Minibinder replacements against a Pseudoteredinibacter TPR protein

The surface covered by the binder was a helical patch near the C-terminus of a tetratricopeptide (TPR) repeat protein from Pseudoteredinibacter, where exposed leucines sat among lysines and arginines. The binder, a 90-residue minibinder, lay across it with its first two helices. Every structure and binding effect described here was computed, not measured.

Target sequence: MSLDSNIAHQIEELCDRGYQLYDEQSYEAALRVFYQAWLKLPKPQAQYQQAAWVLTAIGDSYYKLSNYSQSIEALNSALHCPGGQLAFIHTRLAQAYYESGDKNSSAEHFQKAEEMDPKQTQKLAPKYRLFIKNNRLKR

Starting binder: MSAVDEALENFIFVLLDYYDNDGAEYRDELDDAIDLVDQLYDALRDGASDEEILDILEKIRKIIYGVGDKELVDAFDALADAIQDAIDNN

Co-folded model of the target and the binder:
């Protein structure tokens, strides 16, 4: 679904500002800015590909705040948006499931991410890389 | 799945569980151990020499024994025994 160009531009600017805050490790402030971007979307928001982008940013911010249940909810919602079946969203979801203690869901999403794009796991923290390798042993 | 692969899979599981839940005191040492176990995994898969495998294993042992957690040490010892048995039977 295409979006009005003024709204799309506003969302892009908000997301740029949110990621600047995110890169400064101001995750609560980043989250507030990403929710401002979410509120710019006409309802129902999930019909727009921009929704996947914004929900991923929200999920990333919750992950950094150790709010893994909300991270998982946002990232799963992103997967269901137009264009939301992306390898990097599966990677981020797998990390959130890992940290929440759901190692089975984590492994499933890492496997999906690798199937879609083998490069997804190459720069992950060593514990995730070893976890992924270990799941290959089980197969 | 070979005896080595089975012992390795269990050791990695125990190591990551310890790292995530109990390992805060030894974070830096365990980061090193995770890197070495990653090297061991690749060495076993790539068919590295017995000497290289045992050298990596000794480095891991020093860290794991320094941490001293019983479950972690027992899982490591099982891995080390499986690797030595594989070497002795070839």
């Amino acid at each position: 679904m295409s979006l009005d160009s003024n709204i799309a531009h506003q969302i892009e600017e908000l997301c740029d500002r949110g990621y600047q805050l995110y890169d400064e490790q101001s995750y609560e402030a980043a989250l507030r800015v990403f929710y401002q971007a979410w509120l710019k979307l006409p309802k129902p928001q999930a019909q727009y590909q921009q929704a996947a982008w914004v929900l991923t940013a929200i999920g990333d911010s919750y992950y950094k705040l150790s709010n893994y249940s909300q991270s998982i909810e946002a990232l799963n919602s992103a997967l269901h948006c137009p264009g939301g079946q992306l390898a990097f969203i599966h990677t981020r979801l797998a990390q959130a499931y890992y940290e929440s203690g759901d190692k089975n869901s984590s492994a499933e999403h890492f496997q999906k991410a690798e199937e879609m794009d083998p490069k997804q796991t190459q720069k992950l923290a060593p514990k995730y890389r070893l976890f992924i390798k270990n799941n290959r042993l089980k197969r | 799945m070979s005896a080595v692969d089975e012992a390795l899979e269990n050791f990695i599981f125990v190591l990551l569980d310890y790292y995530d839940n109990d390992g805060a005191e030894y974070r830096d040492e365990l980061d090193d151990a995770i890197d070495l176990v990653d090297q061991l995994y690749d060495a076993l898969r790539d068919g590295a020499s017995d000497e290289e495998i045992l050298d990596i294993l000794e480095k891991i042992r020093k860290i794991i024994y320094g941490v001293g957690d019983k479950e972690l040490v027992d899982a490591f010892d099982a891995l080390a025994d499986a690797i030595q048995d594989a070497i002795d039977n070839n």

Each trial made one or two replacements in the current lead, meaning the best design up to that point, and was compared with it.

Trial 1. D5E/D38N changed both binder helices. D5, in helix 1, had rested against target L137, while D38, in helix 2, had formed a salt bridge with target K133. The model output was greatly impaired binding, with no reliable placement on the target. Neutralizing D38 may have cost a useful charge pair, but its effect could not be separated from that of D5E.

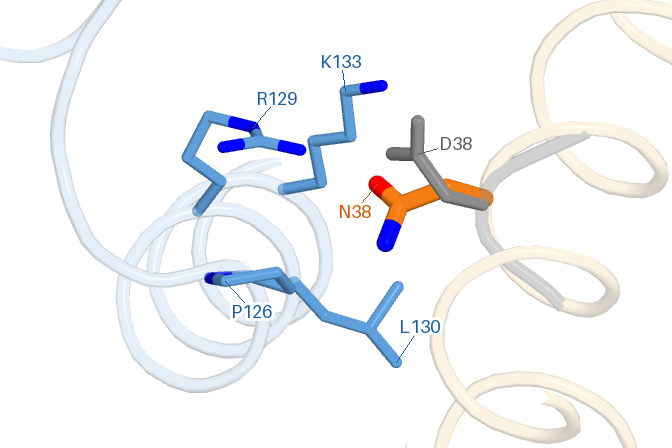
D38N overlaid on the earlier pose, with the old side chain gray, the new one orange, and target P126, R129, L130 and K133 blue. Each close-up shows one of several predicted models, with close polar atoms joined by dashes; the text follows the consensus of the predictions, so the two can differ.

Trial 2. In L8R/I34V, the helix 1 leucine had touched target L137, and the helix 2 isoleucine had touched target P126, K127 and L130. Predicted affinity fell far below that of the current lead, and the complex could not be modelled with confidence. Either a new charge beside L137 or a shorter side chain beside L130 could have spoiled the nonpolar packing.

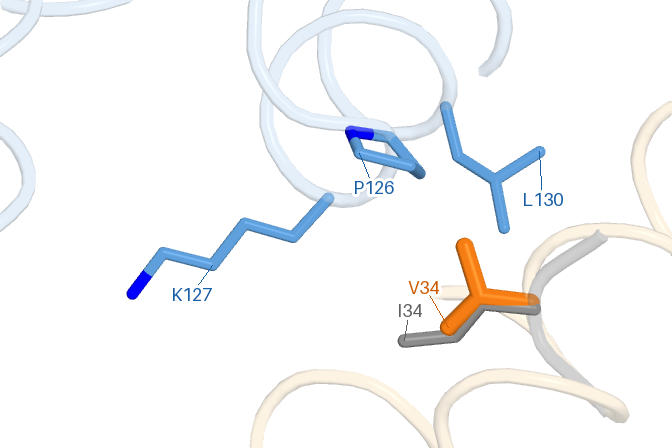
I34V overlaid on the earlier pose, near target P126, K127 and L130.

Trial 3. L16I swapped isomers in helix 1, where the leucine had contacted target K127, L130 and F131. It was worth a look because it impaired predicted binding. I16 kept L130 and F131 but lost K127. Isoleucine branches closer to the backbone, so shape probably mattered here as well as hydrophobicity.

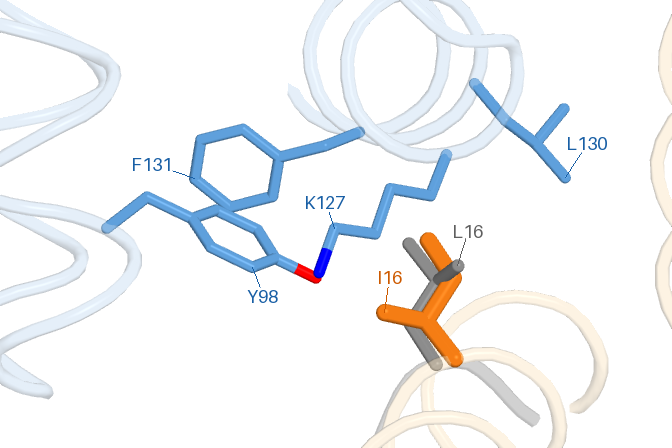
L16I with target Y98, K127, L130 and F131.

Trial 4. M1Y/E9W introduced two aromatics. M1, in the binder's N-terminal loop, had only grazed target L137. E9, in helix 1, had made a backbone hydrogen bond with target N134, leaned on L137 and paired with K138. When it came to this pair, predicted binding got much worse, and no dependable pose emerged. Tryptophan may have been too bulky, although the tyrosine could also have contributed.

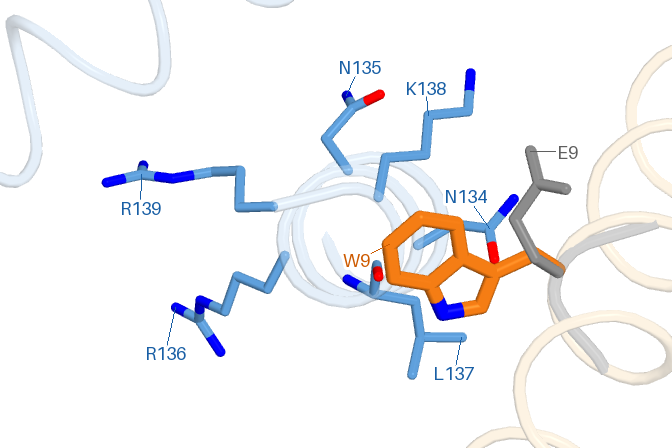
E9W overlaid on the earlier pose, beside target N134, L137, K138 and their neighbours.

Trial 5. Y41H replaced a helix 2 tyrosine that had lain against target K133 and L137 and hydrogen-bonded to the K133 backbone. Upon this replacement, the complex was predicted to form less readily. The binder adopted a different pose, with H41 touching and hydrogen-bonding to target Y98. The smaller, more polar ring presumably held the original site less well.

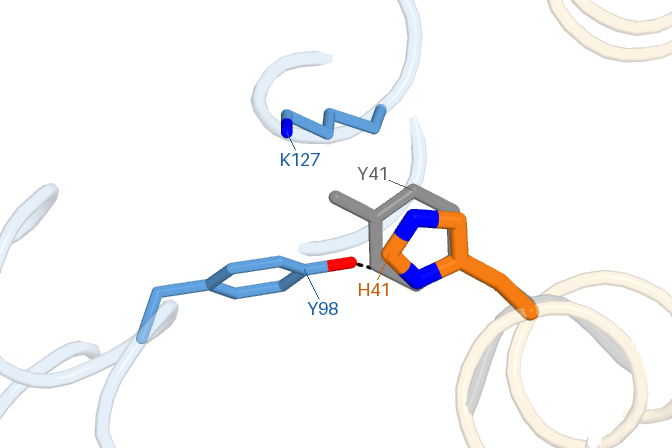
Y41H near target Y98 and K127, with the old binder superimposed on the new pose.

Trial 6. E9S/D38E shortened the binder residue paired with target K138 and lengthened the one paired with target K133. The model reported improved binding, and this became the current lead. S9 gave up the K138 salt bridge but added a hydrogen bond to N134, while E38 bridged to both R129 and K133. Glutamate's extra reach was a plausible explanation, though neither replacement was tested alone.

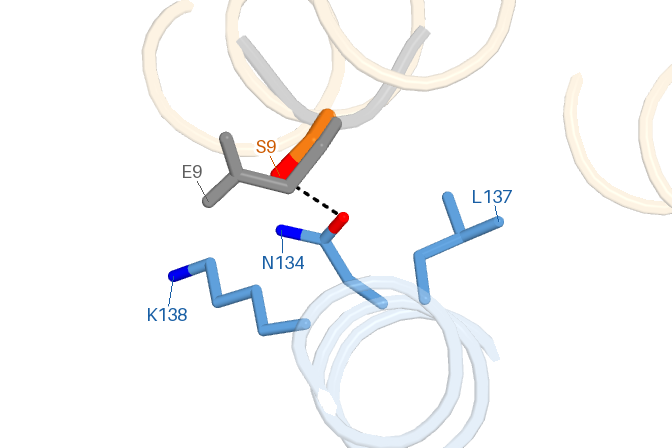
E9S with target N134, L137 and K138.

Trial 7. F13D put an acid in helix 1, in place of a phenylalanine that had merely brushed target N134. Predicted affinity improved over the current lead, so D13 was carried forward alongside S9 and E38. The aspartate hydrogen-bonded to N134 and formed a salt bridge with K138. It likely helped by trading an underused ring for a partner to the lysine that position 9 had released.

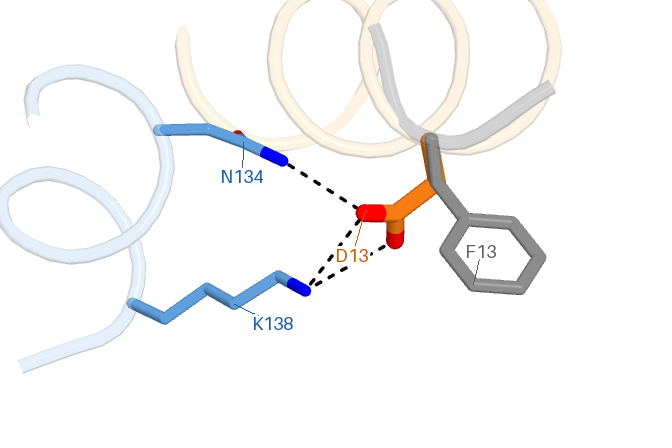
F13D with target N134 and K138.

Trial 8. D5N removed the charge from the helix 1 residue beside target L137. The point of interest was that predicted binding hardly moved, so the current lead stayed. N5 still touched L137, suggesting that this contact did not need an acid. Binder R45 also came close to the like charges of target K133 and R136, with no evident net penalty.

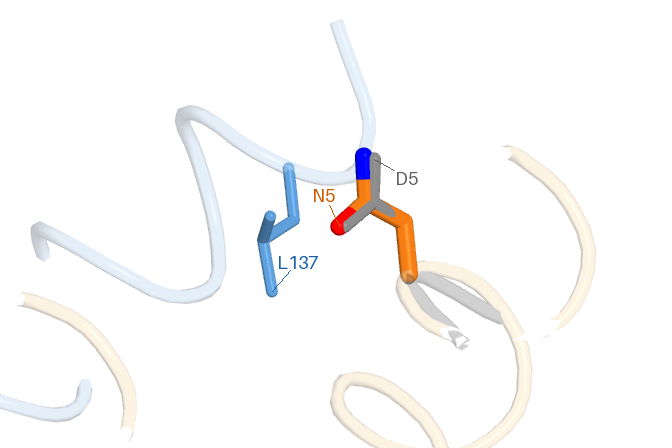
D5N beside target L137.

Trial 9. I12Y enlarged a helix 1 residue that had sat against target L130 and N134. Here, predicted binding got far worse. Y12 added contacts with K133 and L137, and binder D35 gained a salt bridge to R129. However, binder D5 lost L137, I34 lost K127, and the salt bridge from D20 to K127 broke. The larger ring seemed to have shifted the binder at the expense of established contacts.

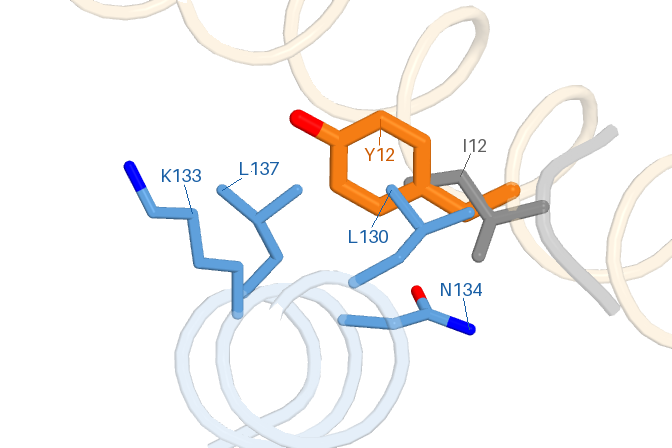
I12Y among target L130, K133, N134 and L137.

Trial 10. E38R reversed the charge of the helix 2 residue bridging target R129 and K133. With this replacement, the modelled complex formed much less readily and had no trustworthy pose. Arginine would have faced two positive side chains, probably turning attraction into repulsion.

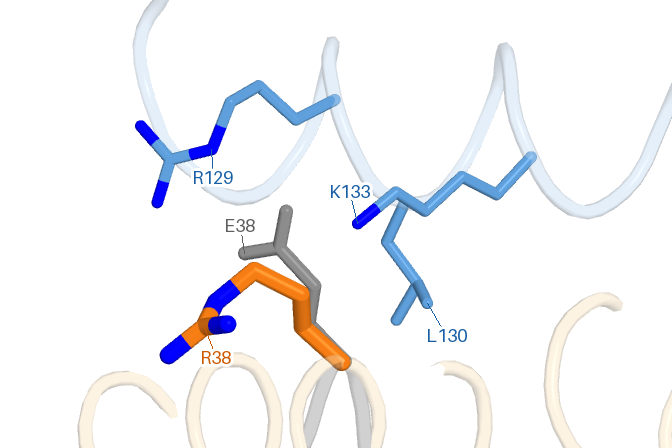
E38R overlaid on the earlier pose, near target R129, L130 and K133.

Trial 11. I12L/E38V combined an isomer swap against target L130 and N134 with a nonpolar substitute for the acid paired with R129 and K133. The model returned severely impaired binding. L12 kept the same partners, V38 touched L130 and K133, and binder D35 picked up P126, but both salt bridges at position 38 were gone. Their loss was the likelier cause, although I12L was not isolated.

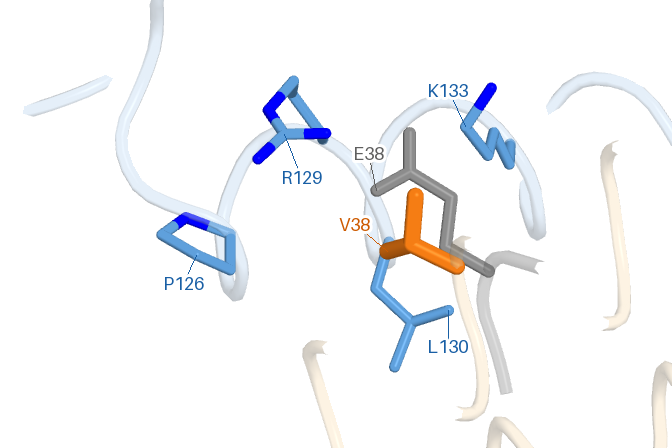
E38V with target P126, R129, L130 and K133.

Trial 12. L15F/E38K changed a helix 1 leucine with only marginal contact to target L130, plus the same glutamate facing R129 and K133. Computed affinity was sharply diminished versus the current lead, and no convincing complex was obtained. Lysine plausibly met the same repulsion as arginine had, leaving the effect of F15 unknown.

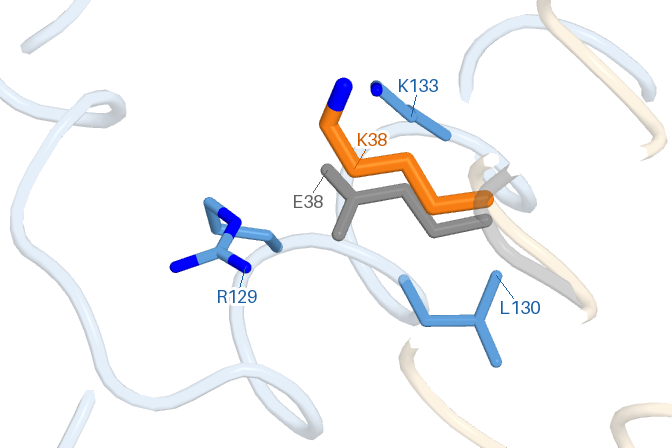
E38K overlaid on the earlier pose, near target R129, L130 and K133.

Trial 13. R45M replaced a helix 2 arginine that had only skimmed target L137. It was notable for leaving predicted binding about the same, and it was not kept. M45 remained just as peripheral, which probably explained the tolerance. Binder Y41 regained its hydrogen bond to the K133 backbone, absent in the current lead, without apparent benefit.

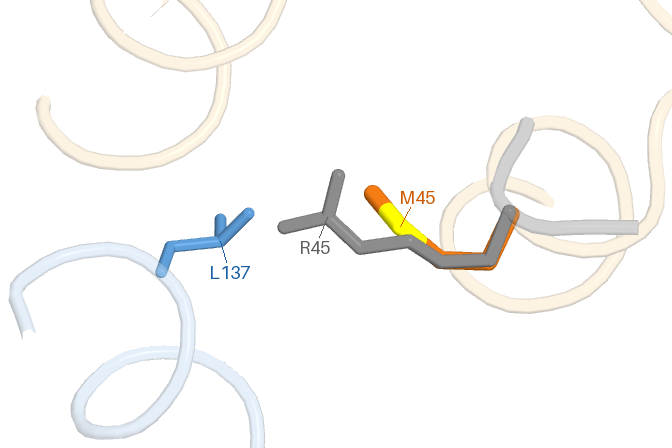
R45M beside target L137.

Trial 14. V37A/R45M trimmed a helix 2 valine resting on target L130 and again replaced the arginine at the fringe of L137. As for this pair, predicted binding got much worse, and the binder's position became uncertain. Since R45M alone had been tolerated, suspicion fell on the smaller side chain at position 37.

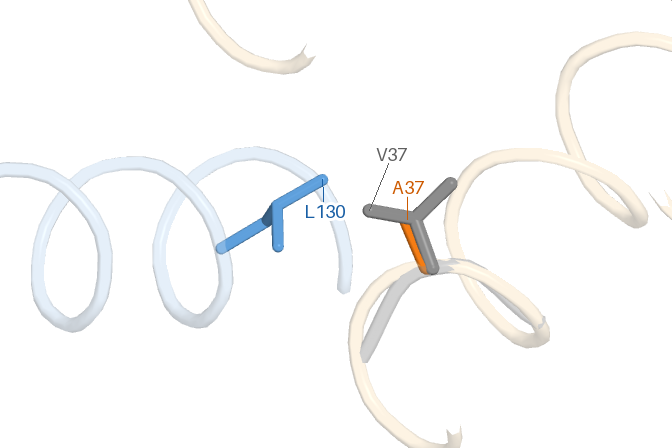
V37A from the double replacement, overlaid on the earlier pose beside target L130.

Trial 15. L16D placed an acid in helix 1 where, in the current lead, leucine touched target K127 and F131. Upon this change, the complex was expected to form far less readily, and no reliable pose was found. Despite the nearby lysine, the site apparently wanted a nonpolar group of leucine's shape, consistent with the milder setback from isoleucine.

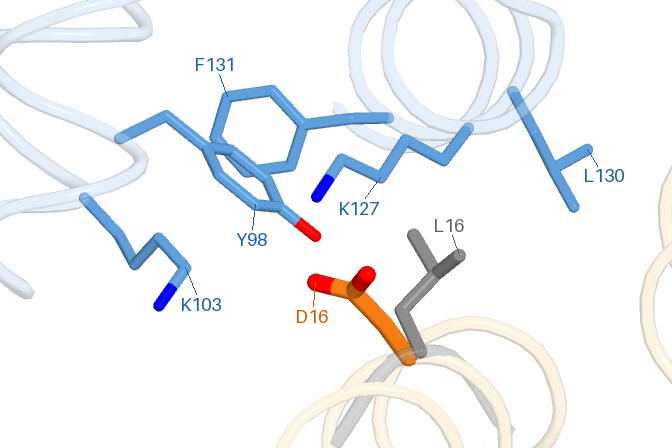
L16D overlaid on the earlier pose, among target Y98, K103, K127, L130 and F131.

Trial 16. D20R/Y41W altered both helices. D20, in helix 1, had hydrogen-bonded to target Y98 and paired with K127, while Y41 had covered K133 and L137. The model indicated heavily impaired binding. R20 touched Y98 and E99 but made neither polar bond, W41 kept only K133, and binder S9 lost L137. Either the charge reversal or the larger ring could have been responsible.

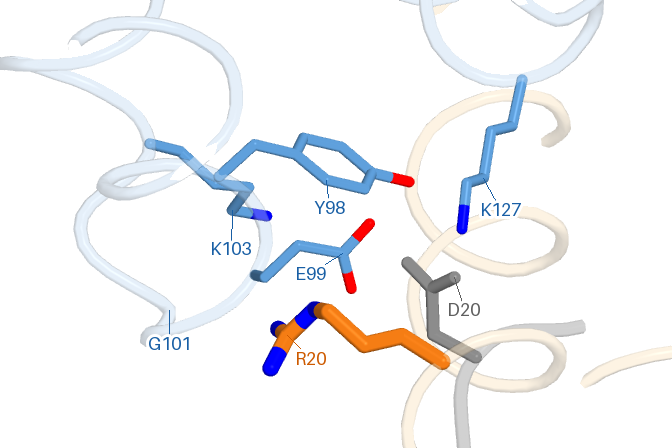
D20R with target Y98, E99, G101, K103 and K127.

Trial 17. S9V replaced the helix 1 serine that had hydrogen-bonded to target N134 and touched L137. Predicted affinity was roughly retained, and the current lead stood. V9 made a backbone hydrogen bond with N134 and contacted N134, L137 and K138. Binder Y41 recovered its bond to the K133 backbone, while D5 lost L137. The serine hydroxyl thus appeared dispensable.

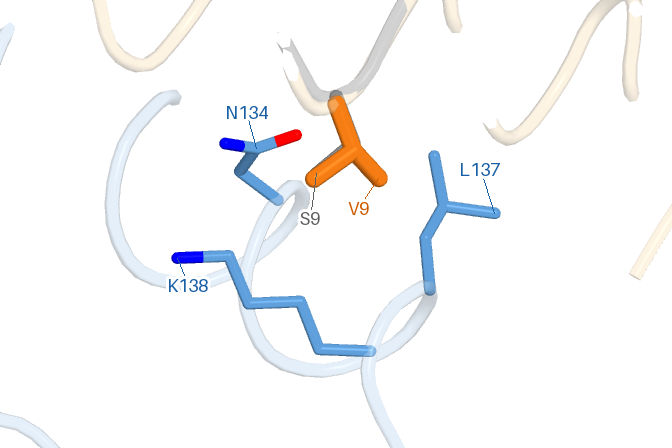
S9V with target N134, L137 and K138.

Trial 18. V37A, on its own, shortened the helix 2 side chain against target L130. It deserved attention because it greatly impaired predicted binding and left no credible pose. This replacement was therefore enough to account for trial 14. Losing two methyl groups probably opened a gap beside L130, though a change in the binder's own packing was also possible.

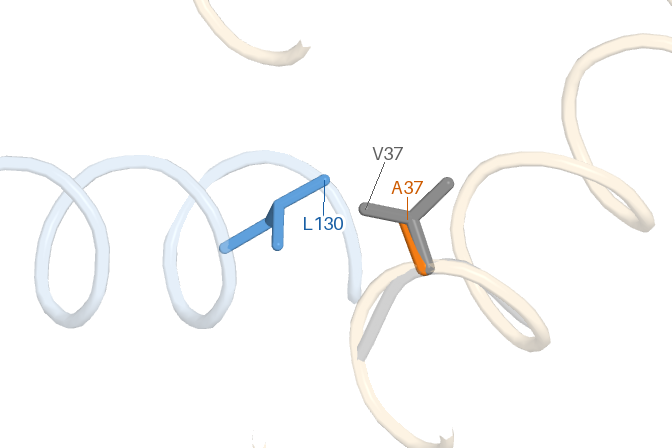
V37A alone, overlaid on the earlier pose beside target L130.

The best design overall was the one from trial 7, carrying E9S/F13D/D38E. Its predicted binding was far better than that of the starting binder, and its interface was modelled with confidence.

Final binder: MSAVDEALSNFIDVLLDYYDNDGAEYRDELDDAIDLVEQLYDALRDGASDEEILDILEKIRKIIYGVGDKELVDAFDALADAIQDAIDNN

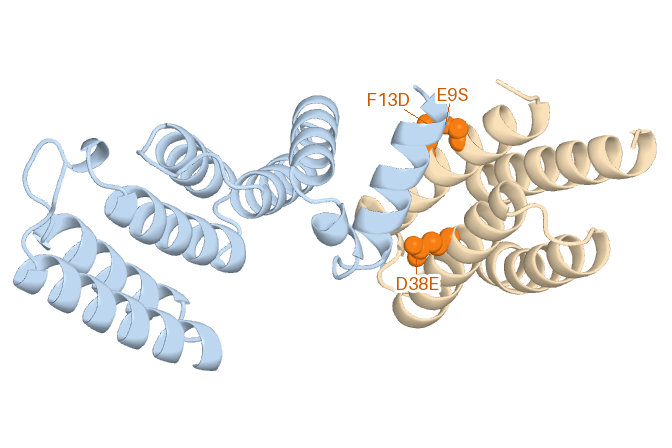
The final complex, with the target pale blue, the binder pale orange and the side chains that differ from the start as orange spheres.

For this target, the predictions favored a closely fitted nonpolar centre: binder I12 and V37 against target L130, L16 against K127 and F131, and Y41 across K133 and L137. L8 and I34 extended that packing, though they were only changed together.

Around the centre, the predictions favored acids facing the target's basic residues, especially D13 at N134 and K138, and E38 at R129 and K133. D20 paired with K127 but was never replaced alone, and D42 paired with K133 but was never varied. There was some freedom at the edges, with aspartate or asparagine at position 5, serine or valine at 9, and arginine or methionine at 45.

The changes to avoid, according to the predictions, were a bulky ring at position 12, isoleucine or an acid at 16, shrinking V37, histidine at 41, and losing the negative charge at 38, above all to a positive one.